Client: The target is adenylyl-sulfate kinase from Actinomycetes.

Target sequence: MLVVFGGLPGVGKTTLSRQVAQRLGATWLRVDALEAAMWRVGLPRDGAVGLAAYSVAHAAAAGQLALGGLVVVDAVNPVEEARQGWRDLAAAQDVPLRLVEVVCSDEAEHRRRVEQRRPEPDQPTTPTWSDVAGLRYDPWHGDRLTVDAAAGSDGCVDNVLAYCGR

Starting minibinder: SPMLTFFLFWQRTNGYDALEEAARQGMDFEEAKEFLMRKDPSFRTVLDAYARAIGSPEEAERVMRSSFDRILAEARA

Structure prediction before any mutation:
Amino acid sequence: MLVVFGGLPGVGKTTLSRQVAQRLGATWLRVDALEAAMWRVGLPRDGAVGLAAYSVAHAAAAGQLALGGLVVVDAVNPVEEARQGWRDLAAAQDVPLRLVEVVCSDEAEHRRRVEQRRPEPDQPTTPTWSDVAGLRYDPWHGDRLTVDAAAGSDGCVDNVLAYCGR
Amino acid sequence: SPMLTFFLFWQRTNGYDALEEAARQGMDFEEAKEFLMRKDPSFRTVLDAYARAIGSPEEAERVMRSSFDRILAEARA
Repeated sequence: MLVVFGGLPGVGKTTLSRQVAQRLGATWLRVDALEAAMWRVGLPRDGAVGLAAYSVAHAAAAGQLALGGLVVVDAVNPVEEARQGWRDLAAAQDVPLRLVEVVCSDEAEHRRRVEQRRPEPDQPTTPTWSDVAGLRYDPWHGDRLTVDAAAGSDGCVDNVLAYCGR
Repeated sequence: SPMLTFFLFWQRTNGYDALEEAARQGMDFEEAKEFLMRKDPSFRTVLDAYARAIGSPEEAERVMRSSFDRILAEARA
């Protein structure tokens, strides 16, 4: 089973995807952490490295799925083409897909989370609110679960697990 | 194809604004391609990688041209 999270920076998807991955005993793949690892070895902050992080996440997921493993992916997935890439992977591996859209319905809380976010070793930079507000981000369409993390992630975990049949 | 999906993903997140600007300035496709290569040096890397993956530089450019033609049509509507 492939479980793929999407959402704007600061909505709470990383906290939620980590908890879901722990509960499933799944491999947890964070695209932002893969990208940061590439920066640490001197690769530039550009769109080719950003795309490479998704490509590496796909390759790692494919390997785990081929072994019968459970995979949880944490990424922004800002455009339908990014989301379609995960659908294509799940189809090629002949595994169930679960798409989870994470939103924060409280804009003031979302902004506060973005502005209060502290750098971490696997995410050494954080976007400004202007970066988040200006991000090209498609509306979500089609089969998915939408979870609202405005009040925090704790209640969202059980909803995602139920959506995964667990 | 997974490589087509990745190429279109890159275009939507990195190339789209530059292609849209080129269309609004009245550039043709060859001018738009050169403009994008100047504005975003990673474009050549991604286009070349896609062209190698499918074995056809011509088909990779055709996909980009199709994207530009759609953007141009939307800008004129």

Consultant: Every structure and outcome here reflects a computed picture of the interface, with no measurement behind it.

Client: The first mutant is M3A, in binder helix 1, where the methionine has no steady contact with the target. What happens?

Consultant: Computed binding goes up sharply, and this mutant becomes the incumbent, the design that further edits build on. Alanine makes no steady contact either, so contacts don't explain the gain.

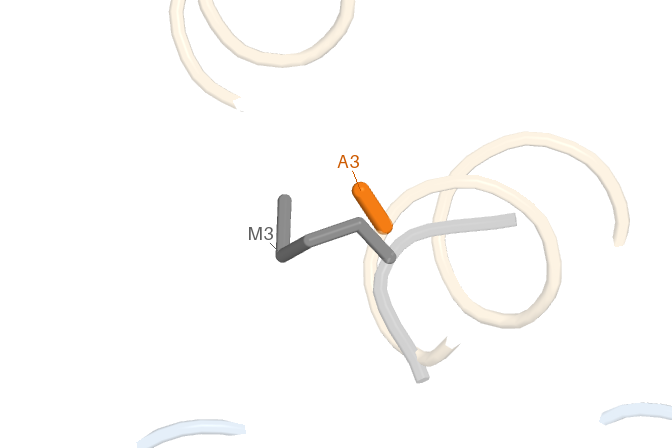
The binder edit M3A, with the old side chain gray and the new one orange; target residues, blue in close-ups, are too distant to appear here. Each close-up shows one of several predicted models, with close polar atoms joined by dashes; only those that persist from model to model count as bonds in the text.

Client: What about N14Q? The binder's N14 only grazes target G47.

Consultant: It is predicted to be severely damaging, so N14 stays. The mutant cannot be placed reliably on the target. Perhaps the longer amide lacks room, though so faint a contact explains little.

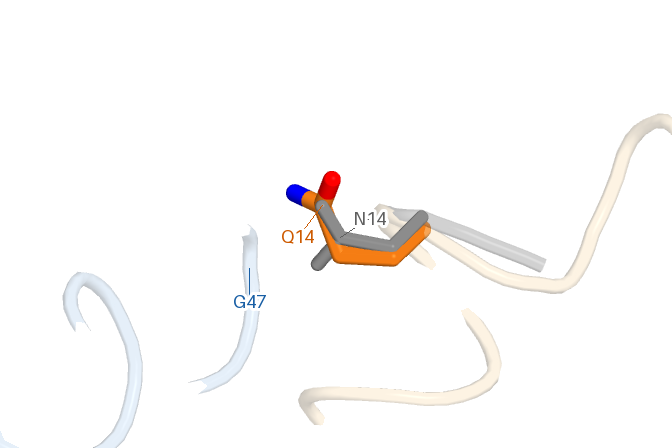
The binder edit N14Q beside target G47.

Client: In binder helix 3, V46 rests against target A48 and L51. How does V46A fare?

Consultant: The calculation strongly disfavors it, and no convincing bound arrangement emerges. Alanine lacks valine's two methyl branches, which probably cover this nonpolar patch.

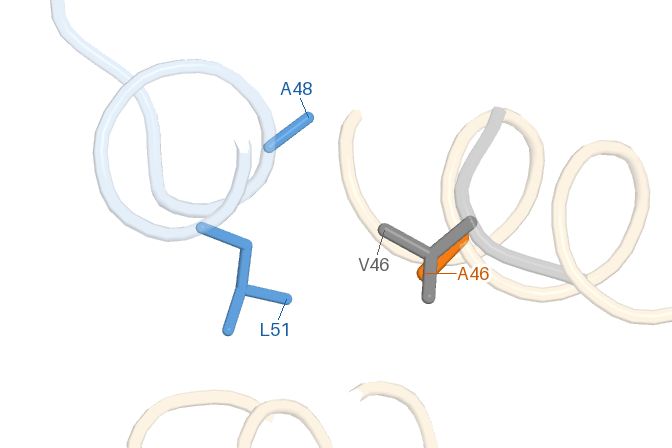
The binder edit V46A with target A48 and L51.

Client: And Q11L, at a helix 1 position with no lasting target contact?

Consultant: This edit is predicted to be advantageous and joins M3A in the incumbent. Leucine also finds no steady partner. It may support the binder's helix, but the contacts offer no explanation.

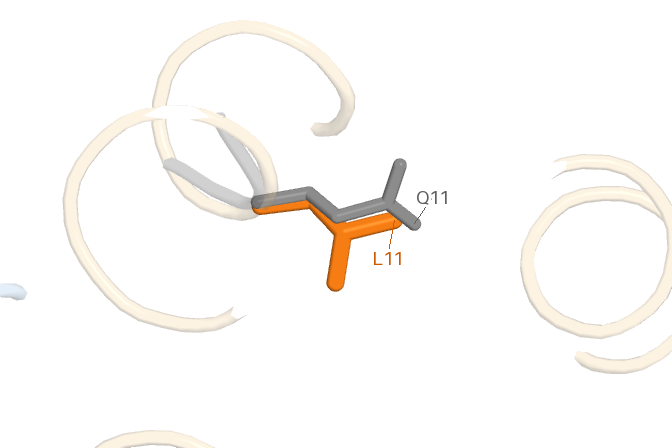
The binder edit Q11L, with no target residue near enough to draw.

Client: Next is F6S/R12M. Binder F6 lies against target L51, Y54, S55 and H58. Binder R12 touches target V79, forms salt bridges with E81 and D138, and has a backbone hydrogen bond to the like-charged R136.

Consultant: Computed binding goes down steeply, leaving no dependable model of the complex. Serine gives up the aromatic ring and methionine the positive charge. Either loss could be responsible.

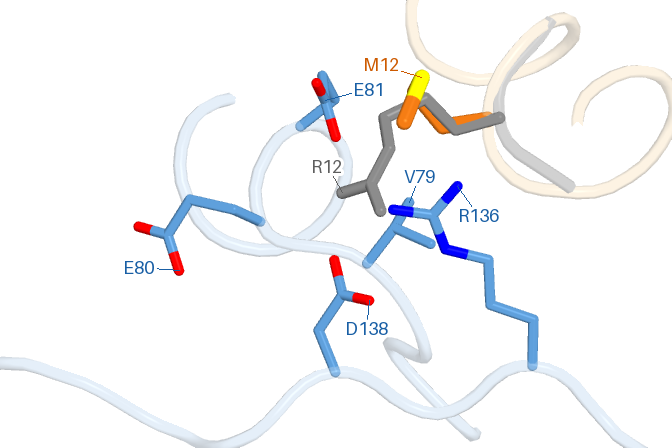
The R12M edit of this mutant, with target V79, E81, R136 and D138.

Client: How about F6Y/F9I? Binder F6 has those same four partners, while F9 sits against target L51, Y54, P78, V79 and A82.

Consultant: The pair is predicted to diminish binding greatly, and the binder's placement becomes uncertain. Tyrosine's hydroxyl may fit poorly, or the branched isoleucine may fail to cover what a flat ring does. Their effects can't be separated.

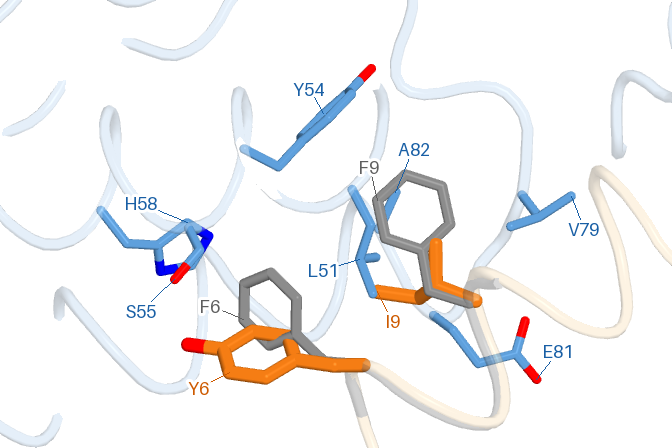
The binder edits F6Y/F9I laid onto the incumbent's pose, with target residues including L51, Y54, H58 and V79.

Client: Binder L8 leans on target E81. What does L8F do?

Consultant: It is heavily disfavored by the calculation. The ring still meets E81, but binder W10 loses its contact with target L51. The extra bulk may nudge helix 1 out of its preferred seat.

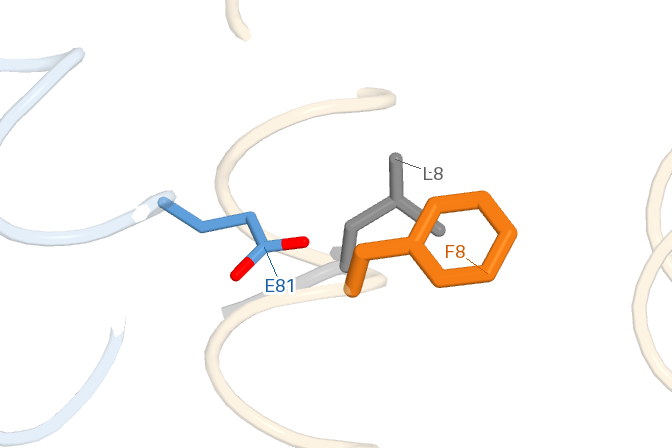
The binder edit L8F next to target E81.

Client: In helix 3, binder T45 just brushes target A48, and V46 contacts A48 and L51. What comes of T45F/V46I?

Consultant: Computed binding goes down, and the incumbent stands. F45 finds no steady contact, I46 keeps only target A48, and binder S42 loses target D46. Larger side chains seem to disturb how this helix sits, though either edit could be the cause.

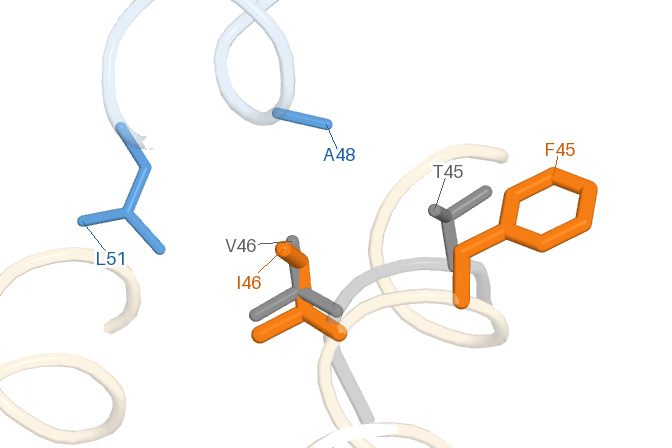
The binder edits T45F/V46I with target A48 and L51.

Client: Consider R12W/T45Y, replacing the binder arginine that bridges to target E81 and D138, and the threonine at the edge of target A48.

Consultant: That mutant is predicted to be highly damaging, with no trustworthy bound position. Tryptophan cannot form the salt bridges, a plausible cause, although the bulky tyrosine may contribute.

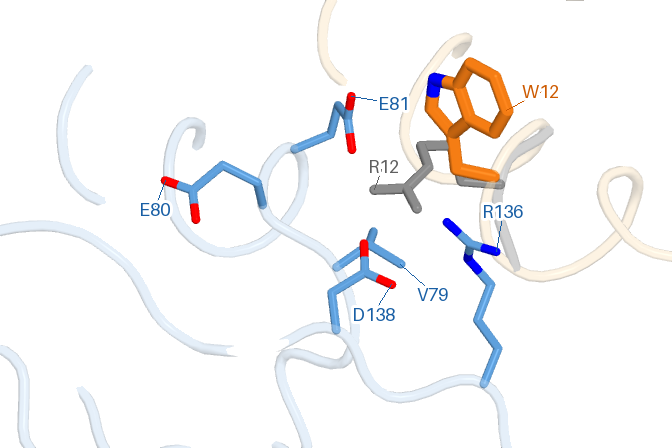
The R12W edit of this mutant, with target V79, E81, R136 and D138.

Client: In the incumbent, E20 on helix 1 forms a salt bridge with target R136. What about E20D?

Consultant: The edit is predicted to diminish binding, so E20 is kept. Aspartate hardly reaches R136. It has the same charge but one methylene fewer, which apparently leaves it too short for the salt bridge.

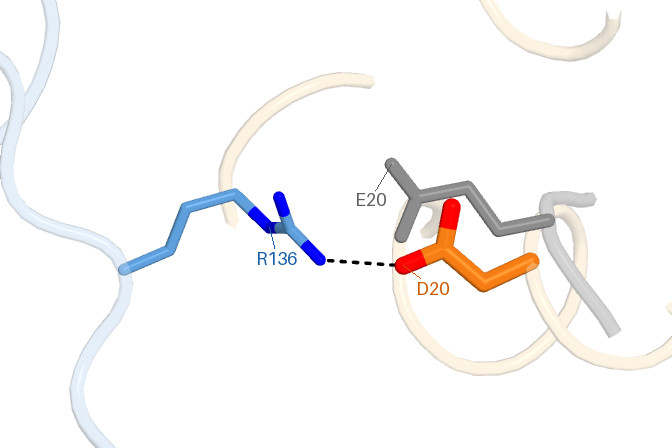
The binder edit E20D near target R136.

Client: And R12I, by itself? The binder's arginine meets target V79, E81, R136 and D138.

Consultant: Computed binding drops a long way, and no clear docking arrangement remains. This time the loss belongs to position 12 alone. Methionine, tryptophan and isoleucine all lack a charge, and all appear in strongly disfavored mutants, suggesting that the target's E81 and D138 need a long, positive partner.

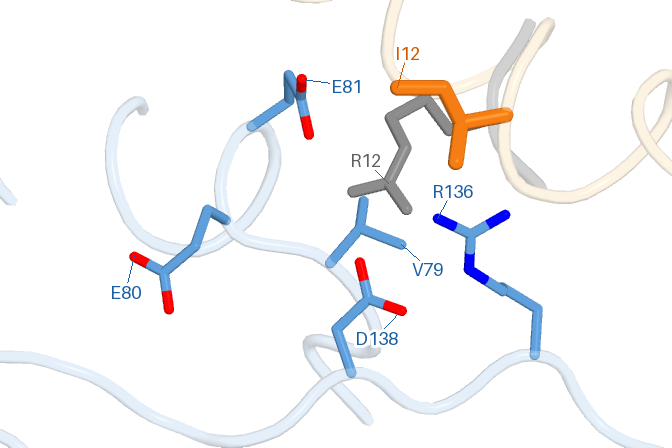
The binder edit R12I with target V79, E81, R136 and D138.

Client: What does F6V do, where the binder's ring contacts target L51, Y54, S55 and H58?

Consultant: The calculation disfavors it by a wide margin. Valine reaches only L51. Being nonpolar is apparently insufficient here, and the patch probably needs the ring's breadth. That fits the serine mutant, while the tyrosine mutant, with its second edit, leaves open whether another ring could serve.

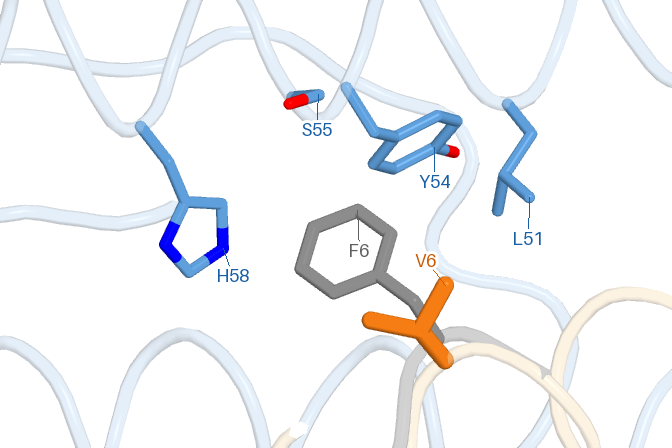
The binder edit F6V with target L51, Y54, S55 and H58.

Client: Next is T13R/Y16R, in helix 1. Binder T13 touches target V79, and Y16 lies along target R136.

Consultant: Together they are predicted to boost binding, and both enter the incumbent. R13 rests on target P78. R16 keeps the contact with target R136, despite their like charges, and adds a salt bridge to D138. Elsewhere, binder S42 gains target G47 and binder F9 loses P78. The new salt bridge may outweigh the repulsion, but neither edit can take sole credit.

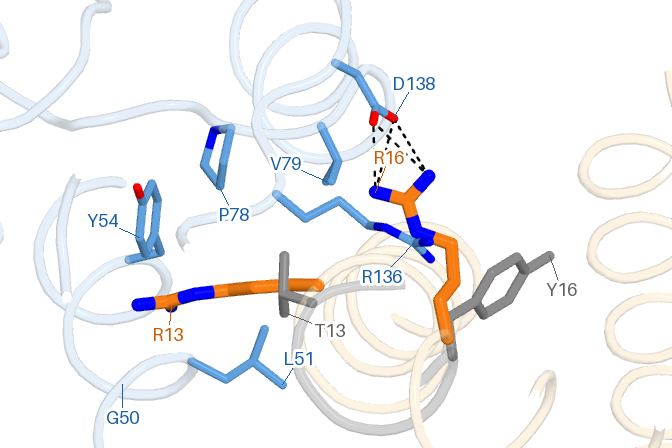
The binder edits T13R/Y16R with target residues including P78, V79, R136 and D138.

Client: How does R13T/R52A compare? Binder R13 now contacts target P78, while R52, in helix 3, has no steady target partner.

Consultant: It is disfavored by the calculation, so both arginines stay. T13 returns to target V79, and binder F9 regains target P78 but loses E81. This hints that R13 contributes in its own right, although removing R52 could matter through the binder's fold or overall charge.

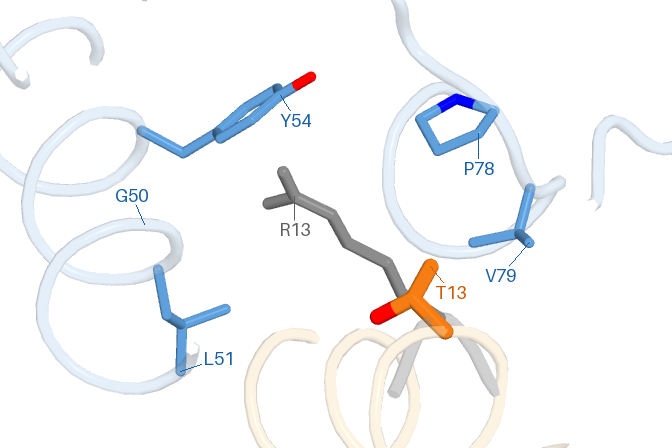
The R13T edit of this mutant, with target residues including P78 and V79.

Client: What about W10Y/S42T? Binder W10 sits against target G47 and L51, and S42, in helix 3, against target D46, G47 and A48.

Consultant: Computed binding falls markedly. Y10 keeps both of tryptophan's partners, but T42 loses target G47, and binder T45 loses its hold on target A48. Those losses point toward crowding at position 42, without clearing the tyrosine.

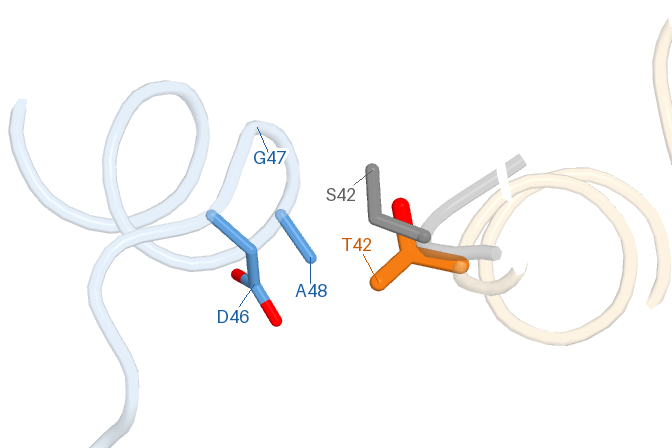
The S42T edit of this mutant, with target D46, G47 and A48.

Client: And S42T alone, at that binder serine beside target D46, G47 and A48?

Consultant: It is predicted to be very damaging, and the binder has no well-defined place on the target. Threonine's added methyl probably doesn't fit so close to the target's backbone. This edit suffices for a large loss, so the effect of W10Y alone remains unknown.

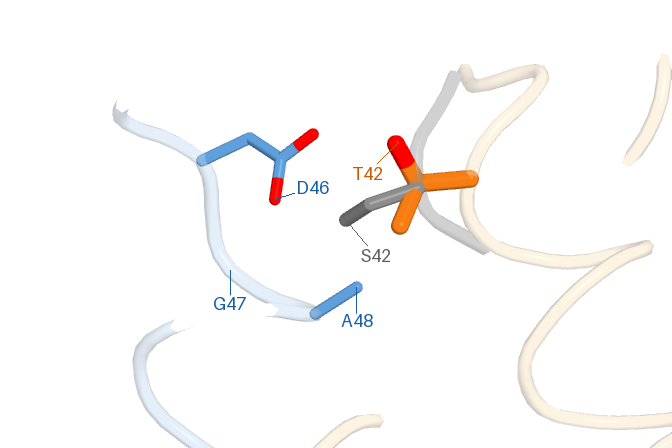
The single binder edit S42T with target D46, G47 and A48.

Client: Which design comes out best overall?

Consultant: The incumbent carrying M3A/Q11L/T13R/Y16R. The calculation favors it far above the start and models its interface with confidence.

Final sequence: SPALTFFLFWLRRNGRDALEEAARQGMDFEEAKEFLMRKDPSFRTVLDAYARAIGSPEEAERVMRSSFDRILAEARA

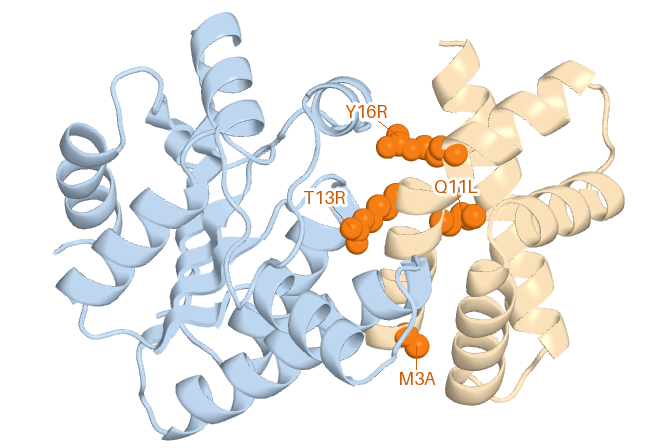
The whole final complex, with the target pale blue, the binder pale orange and the side chains changed by M3A/Q11L/T13R/Y16R as orange spheres.

Client: So what does this target want from a binder?

Consultant: The predictions favor an aromatic center on binder helix 1. F6 covers target L51, Y54, S55 and H58, F9 spans from L51 and Y54 to V79, E81 and A82, and W10 meets G47 and L51. The case for phenylalanine is clearest at position 6, since F9 and W10 change only in paired edits.

Beside that center, they favor long, charged side chains. Binder R12 pairs with target E81 and D138, binder R16 with D138, and binder D17 and E20 with target R136, while binder R13 lies on target P78. On helix 3, they favor the compact S42 and V46, with T45 alongside, against the target's D46 to L51 stretch. Alanine at binder position 3 and leucine at 11 are also preferred, for reasons the contacts don't reveal.

The predictions argue against shrinking the binder's F6, E20 or V46, removing the charge of R12, or enlarging L8, N14 or S42. At several of these positions, one carbon more or less is enough to lower computed binding.